# Shaping a nanobody against a transcriptional regulator

The starting design is a nanobody (VHH) that sits against helices and loops of a transcriptional regulator. The target sequence may be just one domain of that protein.

Target: MPAMPSGIPACPDTSRRHRLAAQLADMIPGAATIRVSLTDPAQVWPHPHTIVQDEAGRSMELGRTTSRVAARWILRVWPDEDWTRPHTFRLADATLTRSDSVAAERGR

Starting design: QLQLVESGGGLVQAGGSMRLSCAASGTLSVFFWGWHRQAPGKQRELVAYISAHYTTYDDSVKGRFTISRDNTKNTVYLQMNSLKVEDTAVYYCAALVIEYDFKNYWGQGTQVTVSS

In silico complex, binder last:
């Protein structure tokens, strides 16, 4: 069957997703989620930004290089996403989810 | 290094069509492309975006403009149909490369003028 035009992005296979999770866990011990955004309010074109949290929801500080490597690895596994919007990678199940689809249920 | 060369702009009557092209020179693979435009007195805005296959458009051009890419030529296109005077602007292609680090490249711009 031919692929649908533009409306159905390809998903990476399970083994590729879990290899990514293992690599990220090695590089960033304790990471549970990695939110990647390519939006910078001061710029018209993408500037990568990551927010990493542990299982308790606490933010983890990363160096610039580690942050950019993590973003690059995630983008390479999902090259056919709408990267004009942020996405969150969850290491425990190796899934990527659009971050702006999770409404303001999060605490202060 | 990557250099972007835009072509295809010019003058067109309202209701007409025009195709812009932007070719990247060099060996780096482009991760995703965008077309931006800047009308007189306005800020530059993203008009169309393409990743590997996924596309999205500014609401003002949906259904009229189509972005596409040819990876064998390292080239992005913007097909503009049903052109309106409001589409008059300098159009810029932009390319994101992520091979070693995130790097943005911009074309120099091409004028599109839509006359009534």
């Amino acid at each position: 069957m031919p692929a649908m035009p533009s409306g159905i992005p390809a998903c990476p296979d399970t083994s590729r997703r879990h290899r990514l999770a293992a690599q990220l866990a090695d590089m960033i011990p304790g990471a549970a989620t990695i939110r990647v955004s390519l939006t910078d309010p001061a710029q018209v074109w993408p500037h990568p930004h990551t927010i990493v949290q542990d299982e308790a929801g606490r933010s983890m500080e990363l160096g610039r290089t580690t942050s950019r490597v993590a973003a690059r690895w995630i983008l390479r596994v999902w090259p056919d996403e709408d990267w004009t919007r942020p996405h969150t990678f969850r290491l425990a199940d190796a899934t990527l989810t659009r971050s702006d689809s999770v409404a303001a249920e999060r605490g202060r | 290094q990557l250099q972007l060369v835009e072509s295809g702009g010019g003058l067109v009557q309202a209701g007409g069509s025009m195709r812009l092209s932007c070719a990247a020179s060099g060996t780096l693979s482009v991760f995703f492309w965008g077309w931006h435009r800047q009308a007189p007195g306005k800020q530059r805005e993203l008009v169309a975006y393409i990743s590997a296959h996924y596309t999205t458009y500014d609401d003002s051009v949906k259904g009229r403009f189509t972005i596409s890419r040819d990876n064998t030529k390292n080239t992005v296109y913007l097909q503009m149909n049903s052109l309106k005077v409001e589409d008059t602007a300098v159009y810029y292609c932009a390319a994101l490369v992520i091979e070693y680090d995130f790097k943005n490249y911009w074309g120099q711009g091409t004028q599109v003028t839509v006359s009534s």

All structures and changes in binding described here come from prediction, not measurement. Residues are numbered sequentially along each chain, not by an antibody scheme.

The binder's CDR3 lies along the target's helical Arg68, Arg72, Leu75 and Arg76, while CDR2 meets the loop from Asp80 to Thr84. CDR1 reaches both helix and loops. Target Trp45 is surrounded by binder Phe32, His36, Leu46, Ala94, Asn104 and Trp106. Each step makes one or two replacements in the parent, the best design so far, and is ranked against it.

## Asp101→Trp

What happens when Asp101 in CDR3 becomes tryptophan? The design ranks lower. Aspartate forms a salt bridge with target Arg68, whereas tryptophan rests against target Thr65 and Val69. The new packing apparently does not repay the lost charge pair.

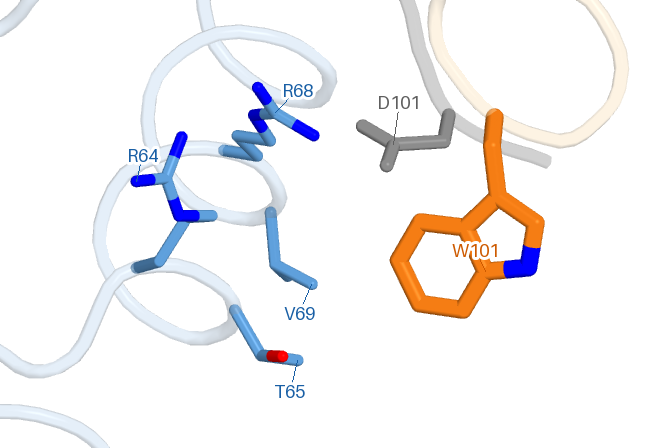
Asp101→Trp, with the old side chain gray, the new one orange, and target Arg64, Thr65, Arg68 and Val69 blue. Throughout, dashed lines are the polar contacts of just the one model drawn; the text counts only contacts that most of the models share.

## Phe31→Met

How does methionine fare in place of Phe31 in CDR1? It ranks lower than the parent. The ring touches target Leu75 and Pro79; methionine keeps Leu75 but trades Pro79 for Trp83, and binder Asp101 loses its salt bridge. A rigid ring may suit this nonpolar patch better than a flexible chain.

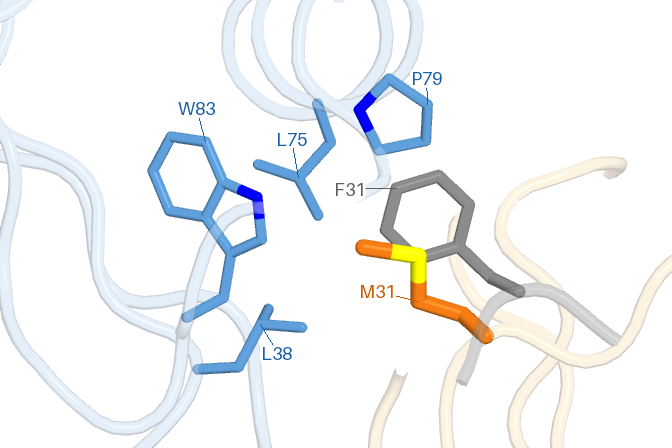
Phe31→Met beside target Leu38, Leu75, Pro79 and Trp83.

## Ala52→His and Tyr54→Trp

What comes of enlarging two CDR2 residues, Ala52 to histidine and Tyr54 to tryptophan? The pair ranks lower. His52 keeps contact with target Asp80, adds a backbone hydrogen bond to it and reaches Pro79. Trp54 retains its backbone bond and Asp82 contact, but exchanges packing against Asp80 and Glu81 for Thr84. Neither replacement can be blamed alone.

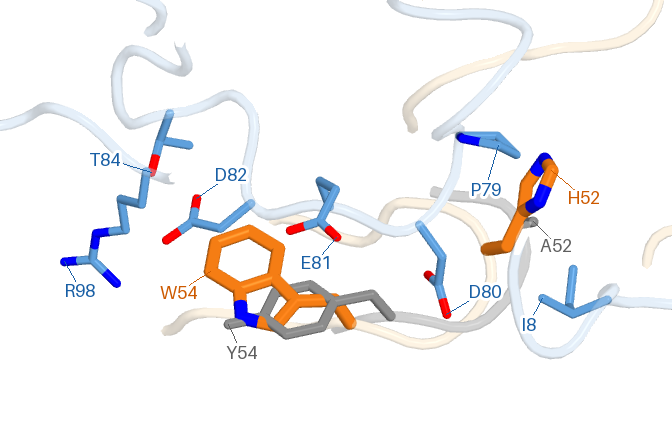
Ala52→His and Tyr54→Trp near target Pro79, Asp80, Glu81, Asp82 and Thr84.

## Tyr49→Lys

Where does lysine in place of CDR2's Tyr49 leave the design? Lower in the ranking. Tyrosine hydrogen-bonds to the backbone of target Glu81 and Trp83 and touches Thr84, while lysine meets only Pro46. Losing that hold on the loop probably outweighs a new salt bridge between binder Glu99 and target Arg76.

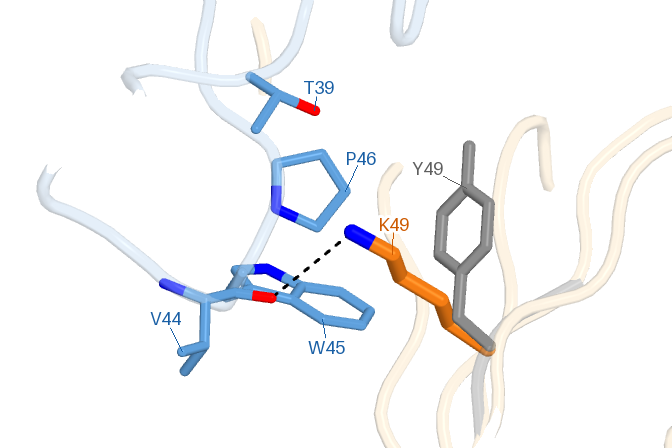
Tyr49→Lys near target Thr39, Val44, Trp45 and Pro46, with the old binder laid onto the new pose.

## Ser51→Thr and Tyr54→Glu

Suppose CDR2 takes threonine at 51 and glutamate at 54: what follows? This variant ranks far lower. In the parent, both positions hydrogen-bond to target Asp80, and Tyr54 lies along Asp80, Glu81 and Asp82. The variant cannot be placed reliably, so its contacts are unknown. Repulsion between glutamate and that acidic stretch is plausible, though threonine may contribute.

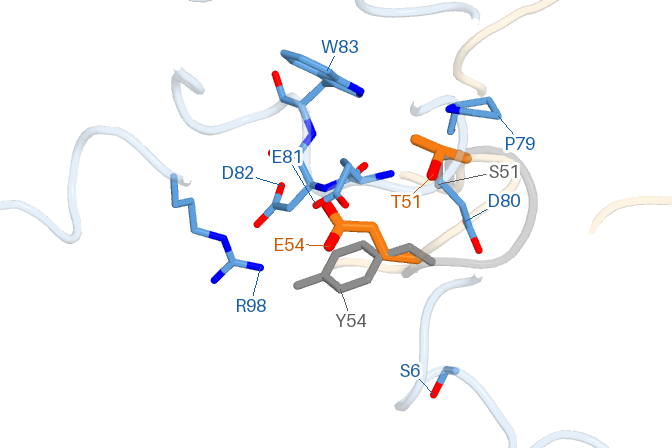
Ser51→Thr and Tyr54→Glu laid onto the parent's pose, near target Asp80, Glu81, Asp82 and Trp83.

## Ala94→Ser

Does serine in place of Ala94, at the base of CDR3, matter? The rank stays about the same. Both small side chains touch target Trp45, and the hydroxyl seems to be tolerated without adding anything. The parent keeps alanine.

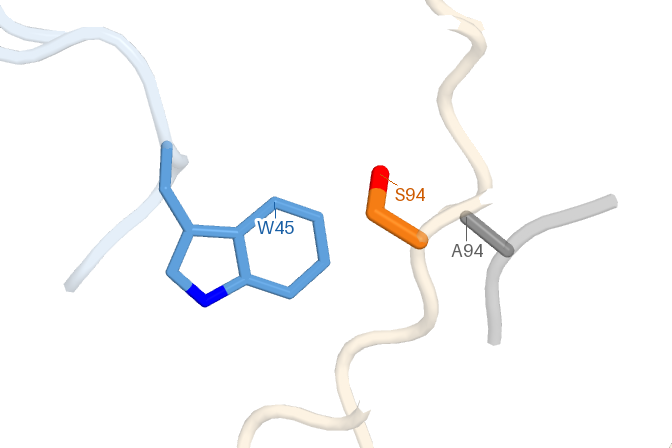
Ala94→Ser beside target Trp45.

## Phe31→Leu and Ser51→Asn

How do leucine at 31 in CDR1 and asparagine at 51 in CDR2 fare together? They rank far lower. The parent's Phe31 lies against target Leu75 and Pro79, and its Ser51 bonds to Asp80. No dependable pose emerges for the variant, so contacts cannot explain the drop or divide it between the replacements.

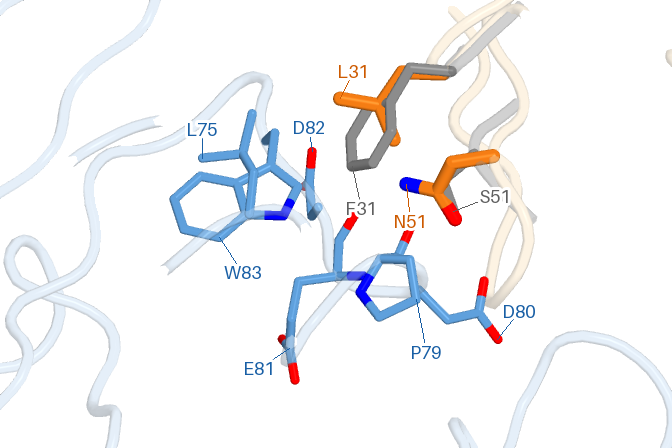
Phe31→Leu and Ser51→Asn laid onto the parent's pose, near target Leu75, Pro79, Asp80 and Trp83.

## Asp101→Tyr

What does tyrosine do in place of Asp101? It lowers the rank. The salt bridge to target Arg68 disappears, tyrosine finds no lasting partner, and binder Tyr54 loses touch with target Glu81. Together with the tryptophan result, this suggests that negative charge serves better here than aromatic surface.

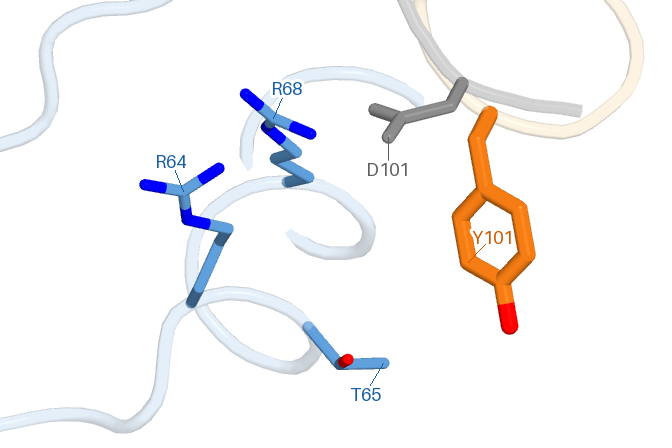
Asp101→Tyr near target Arg64, Thr65 and Arg68.

## Asn104→Ser

What if Asn104 in CDR3 shortens to serine? The design ranks higher and becomes the parent. Asparagine leans on target Trp45 and hydrogen-bonds both to it and to the Pro46 backbone. Serine keeps only the bond to Trp45. The contacts alone do not explain the gain, although serine may fit with less strain.

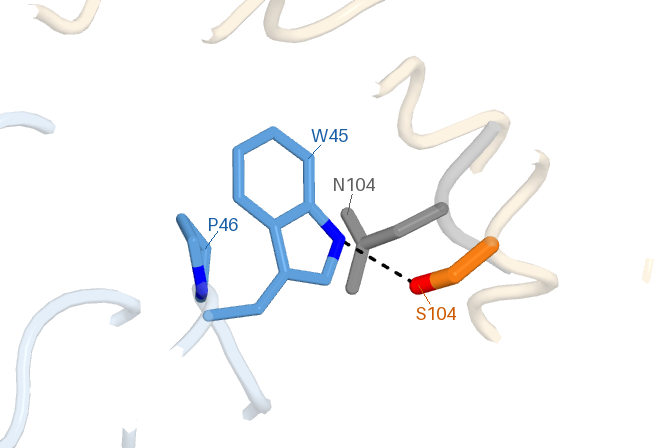
Asn104→Ser beside target Trp45 and Pro46.

## Glu99→Asp and Ser104→Thr

How does CDR3 respond to aspartate at 99 with threonine at 104? The result ranks lower. In this parent, Glu99 only grazes target Arg72 and Arg76, whereas Asp99 forms a salt bridge with Arg76. Thr104 gives up the Trp45 bond to touch target Pro46 and bond to its backbone, and binder Phe102 loses target Leu38. Either replacement could be responsible; a new salt bridge does not guarantee a gain.

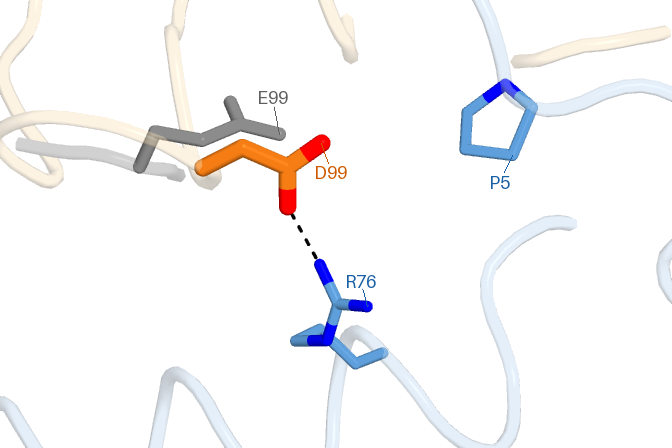
Glu99→Asp near target Pro5 and Arg76, with the old binder laid onto the new pose.

## Tyr49→Phe

What is the effect of removing Tyr49's hydroxyl to leave phenylalanine? The rank falls. In the current parent, tyrosine rests against target Trp45 and Pro46; phenylalanine keeps both and adds Thr84, so these contacts do not account for the result. Tyrosine's hydrogen bonds in the starting design hint that the hydroxyl has value, though this parent does not show them.

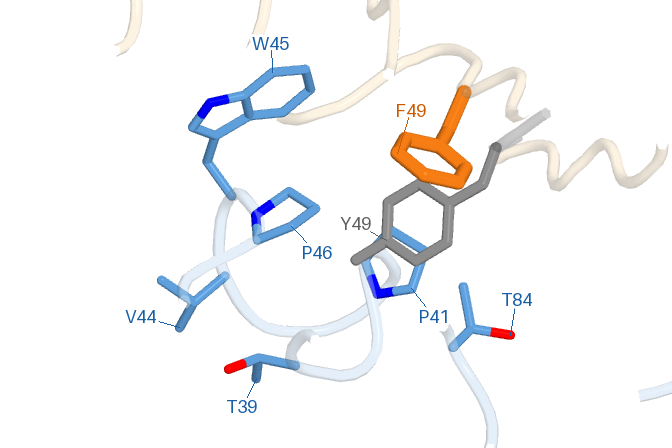
Tyr49→Phe near target Thr39, Trp45, Pro46 and Thr84.

## Phe32→Leu and Ser51→Val

What follows from leucine at 32 in CDR1 with valine at 51 in CDR2? The pair ranks higher, and both replacements carry forward. Phe32 touches target Leu38, Pro46, Trp83 and Thr84, while the smaller leucine settles against Trp45 and Pro46. Ser51 only skims the target in this parent, but valine sits against Trp83.

Elsewhere, binder Leu46 gains target Trp45 and binder Ile98 moves from Leu75 to Arg72 and Arg76, while binder Phe31 loses Pro79 and Phe102 loses Leu38. Leucine and valine may cover the target's two tryptophans more effectively, but their contributions cannot be separated.

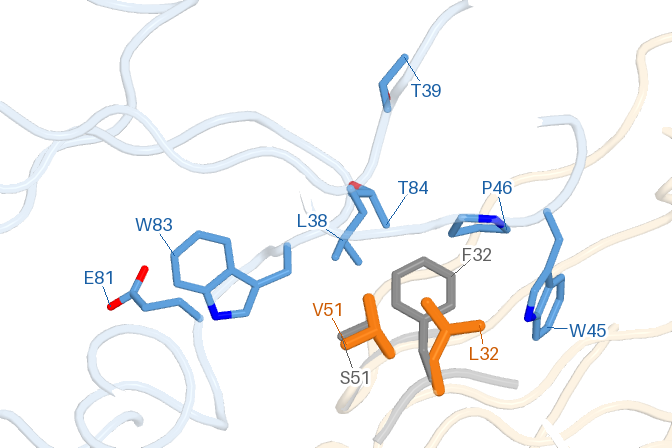
Phe32→Leu and Ser51→Val among target Leu38, Trp45, Pro46, Trp83 and Thr84.

## Ser104→Ile

How does isoleucine compare with serine at 104? The two rank about level, so serine stays. Nonpolar contact with target Trp45 takes the place of the hydrogen bond. Binder Phe31 regains target Pro79, and binder Ile98 trades Arg76 for Leu75. Packing seems able to stand in for the bond here.

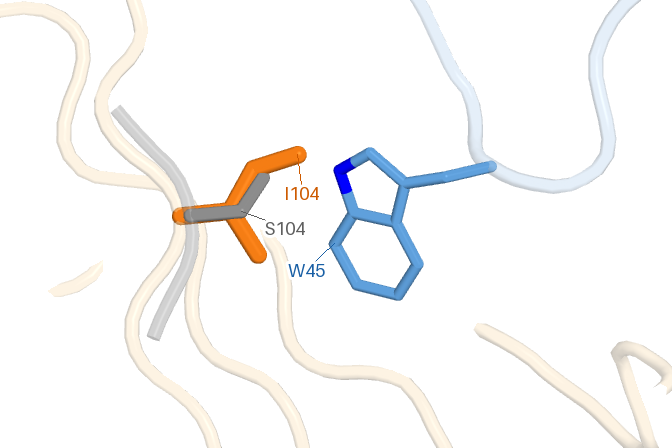
Ser104→Ile beside target Trp45.

## Ile98→Glu

What happens when Ile98 in CDR3 becomes glutamate? The rank hardly moves, and isoleucine is retained. Both residues lie against target Arg72 and Arg76. Glutamate adds a salt bridge to Arg76, but binder Glu99 loses its own. Amid other shifts in contact, the charge pair appears simply to pass between neighbours.

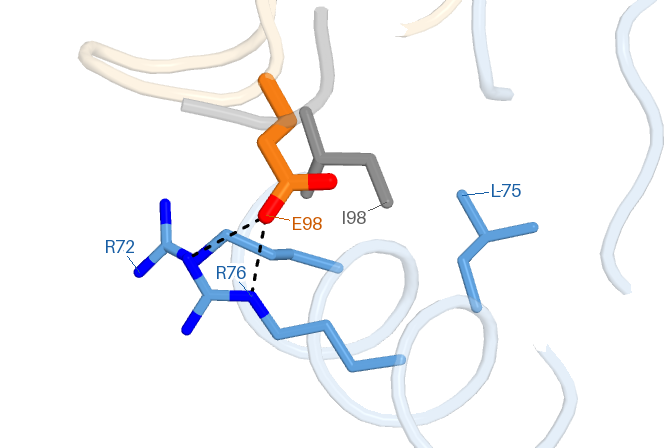
Ile98→Glu beside target Arg72, Leu75 and Arg76.

## Phe102→Ile

Where does the design land with isoleucine in place of CDR3's Phe102? It ranks higher and is the new parent. Phenylalanine touches target Pro48, Arg68, Ala71, Arg72 and Leu75. Isoleucine lets go of Ala71 and Leu75, reaches His47 and makes a backbone hydrogen bond to Arg68. Nearby, binder Ile98 swaps packing against target Arg72 for a backbone bond, Leu96 shifts from target Trp45 to Pro48, and Glu99 loses its salt bridge. The smaller side chain may let the CDR3 backbone approach the arginines.

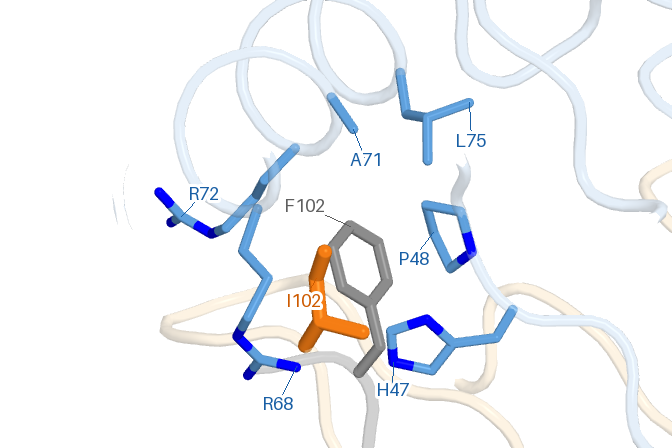
Phe102→Ile among target His47, Pro48, Arg68, Ala71, Arg72 and Leu75.

## Ser104→Gly

What does glycine do in place of Ser104? The variant ranks lower. The hydrogen bond to target Trp45 is gone, and glycine scarcely reaches Pro46. Binder Leu46 and Leu96 lose their contacts with target prolines, although other contacts form elsewhere. Since serine and isoleucine both engage Trp45, losing that contact, or loosening the backbone, is a likely cost.

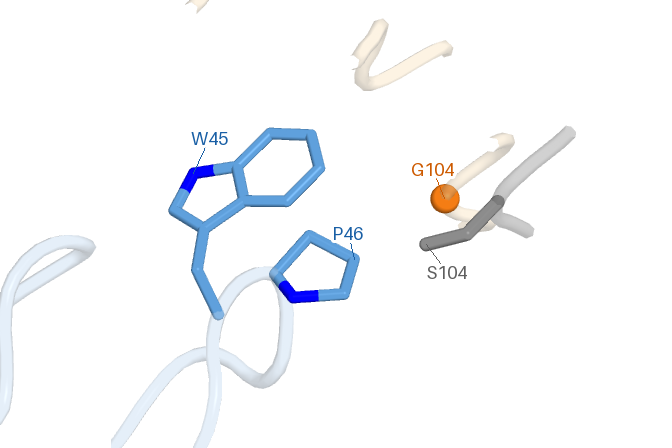
Ser104→Gly beside target Trp45 and Pro46.

## Leu32→Val

Does trimming Leu32 in CDR1 to valine change the rank? It is essentially unchanged, and leucine remains. Both touch target Trp45 and Pro46, and binder Leu96 regains Trp45. Either branched side chain seems sufficient for this patch.

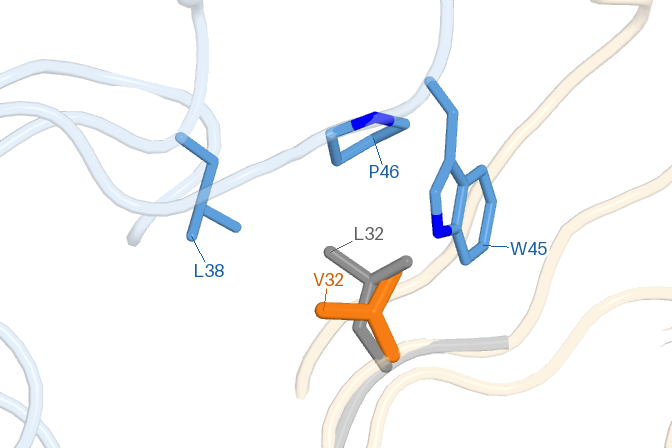
Leu32→Val near target Leu38, Trp45 and Pro46.

## What the target wants from a binder

The best design carries Phe32→Leu, Ser51→Val, Phe102→Ile and Asn104→Ser. It ranks far higher than the start, and its interface is predicted with confidence.

Final design: QLQLVESGGGLVQAGGSMRLSCAASGTLSVFLWGWHRQAPGKQRELVAYIVAHYTTYDDSVKGRFTISRDNTKNTVYLQMNSLKVEDTAVYYCAALVIEYDIKSYWGQGTQVTVSS

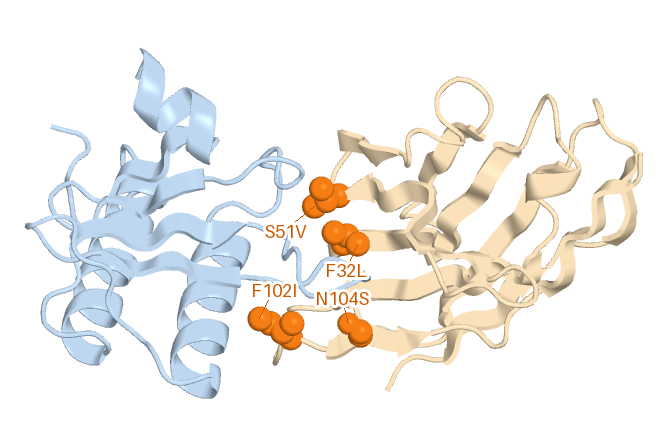
The final complex, with the target pale blue, the binder pale orange and side chains that differ from the start as orange spheres.

Around target Trp45 and Pro46, the predictions favor a largely nonpolar cradle built from binder His36, Leu46, Trp106, a small residue at 94, and leucine or valine at 32. At 104 they favor serine or isoleucine over asparagine or glycine.

Along the helix, they favor Asp101 opposite target Arg68, isoleucine at 102, and a CDR3 backbone that hydrogen-bonds to the arginines. Position 98 accepts isoleucine or glutamate. Toward the acidic loop, the preferred binder residues are Phe31 against target Leu75 and Pro79, tyrosines at 49 and 54, and Val51 against target Trp83, the last tested only alongside the replacement at 32.

The predictions argue against aromatics at 101, methionine at 31, and lysine or phenylalanine at 49. Paired replacements also cast doubt on extra bulk at 52 and 54 and on an acid facing the acidic loop. More contacts do not reliably mean stronger predicted binding: at 102 and 104, a smaller side chain that still engages the target ranks above the original.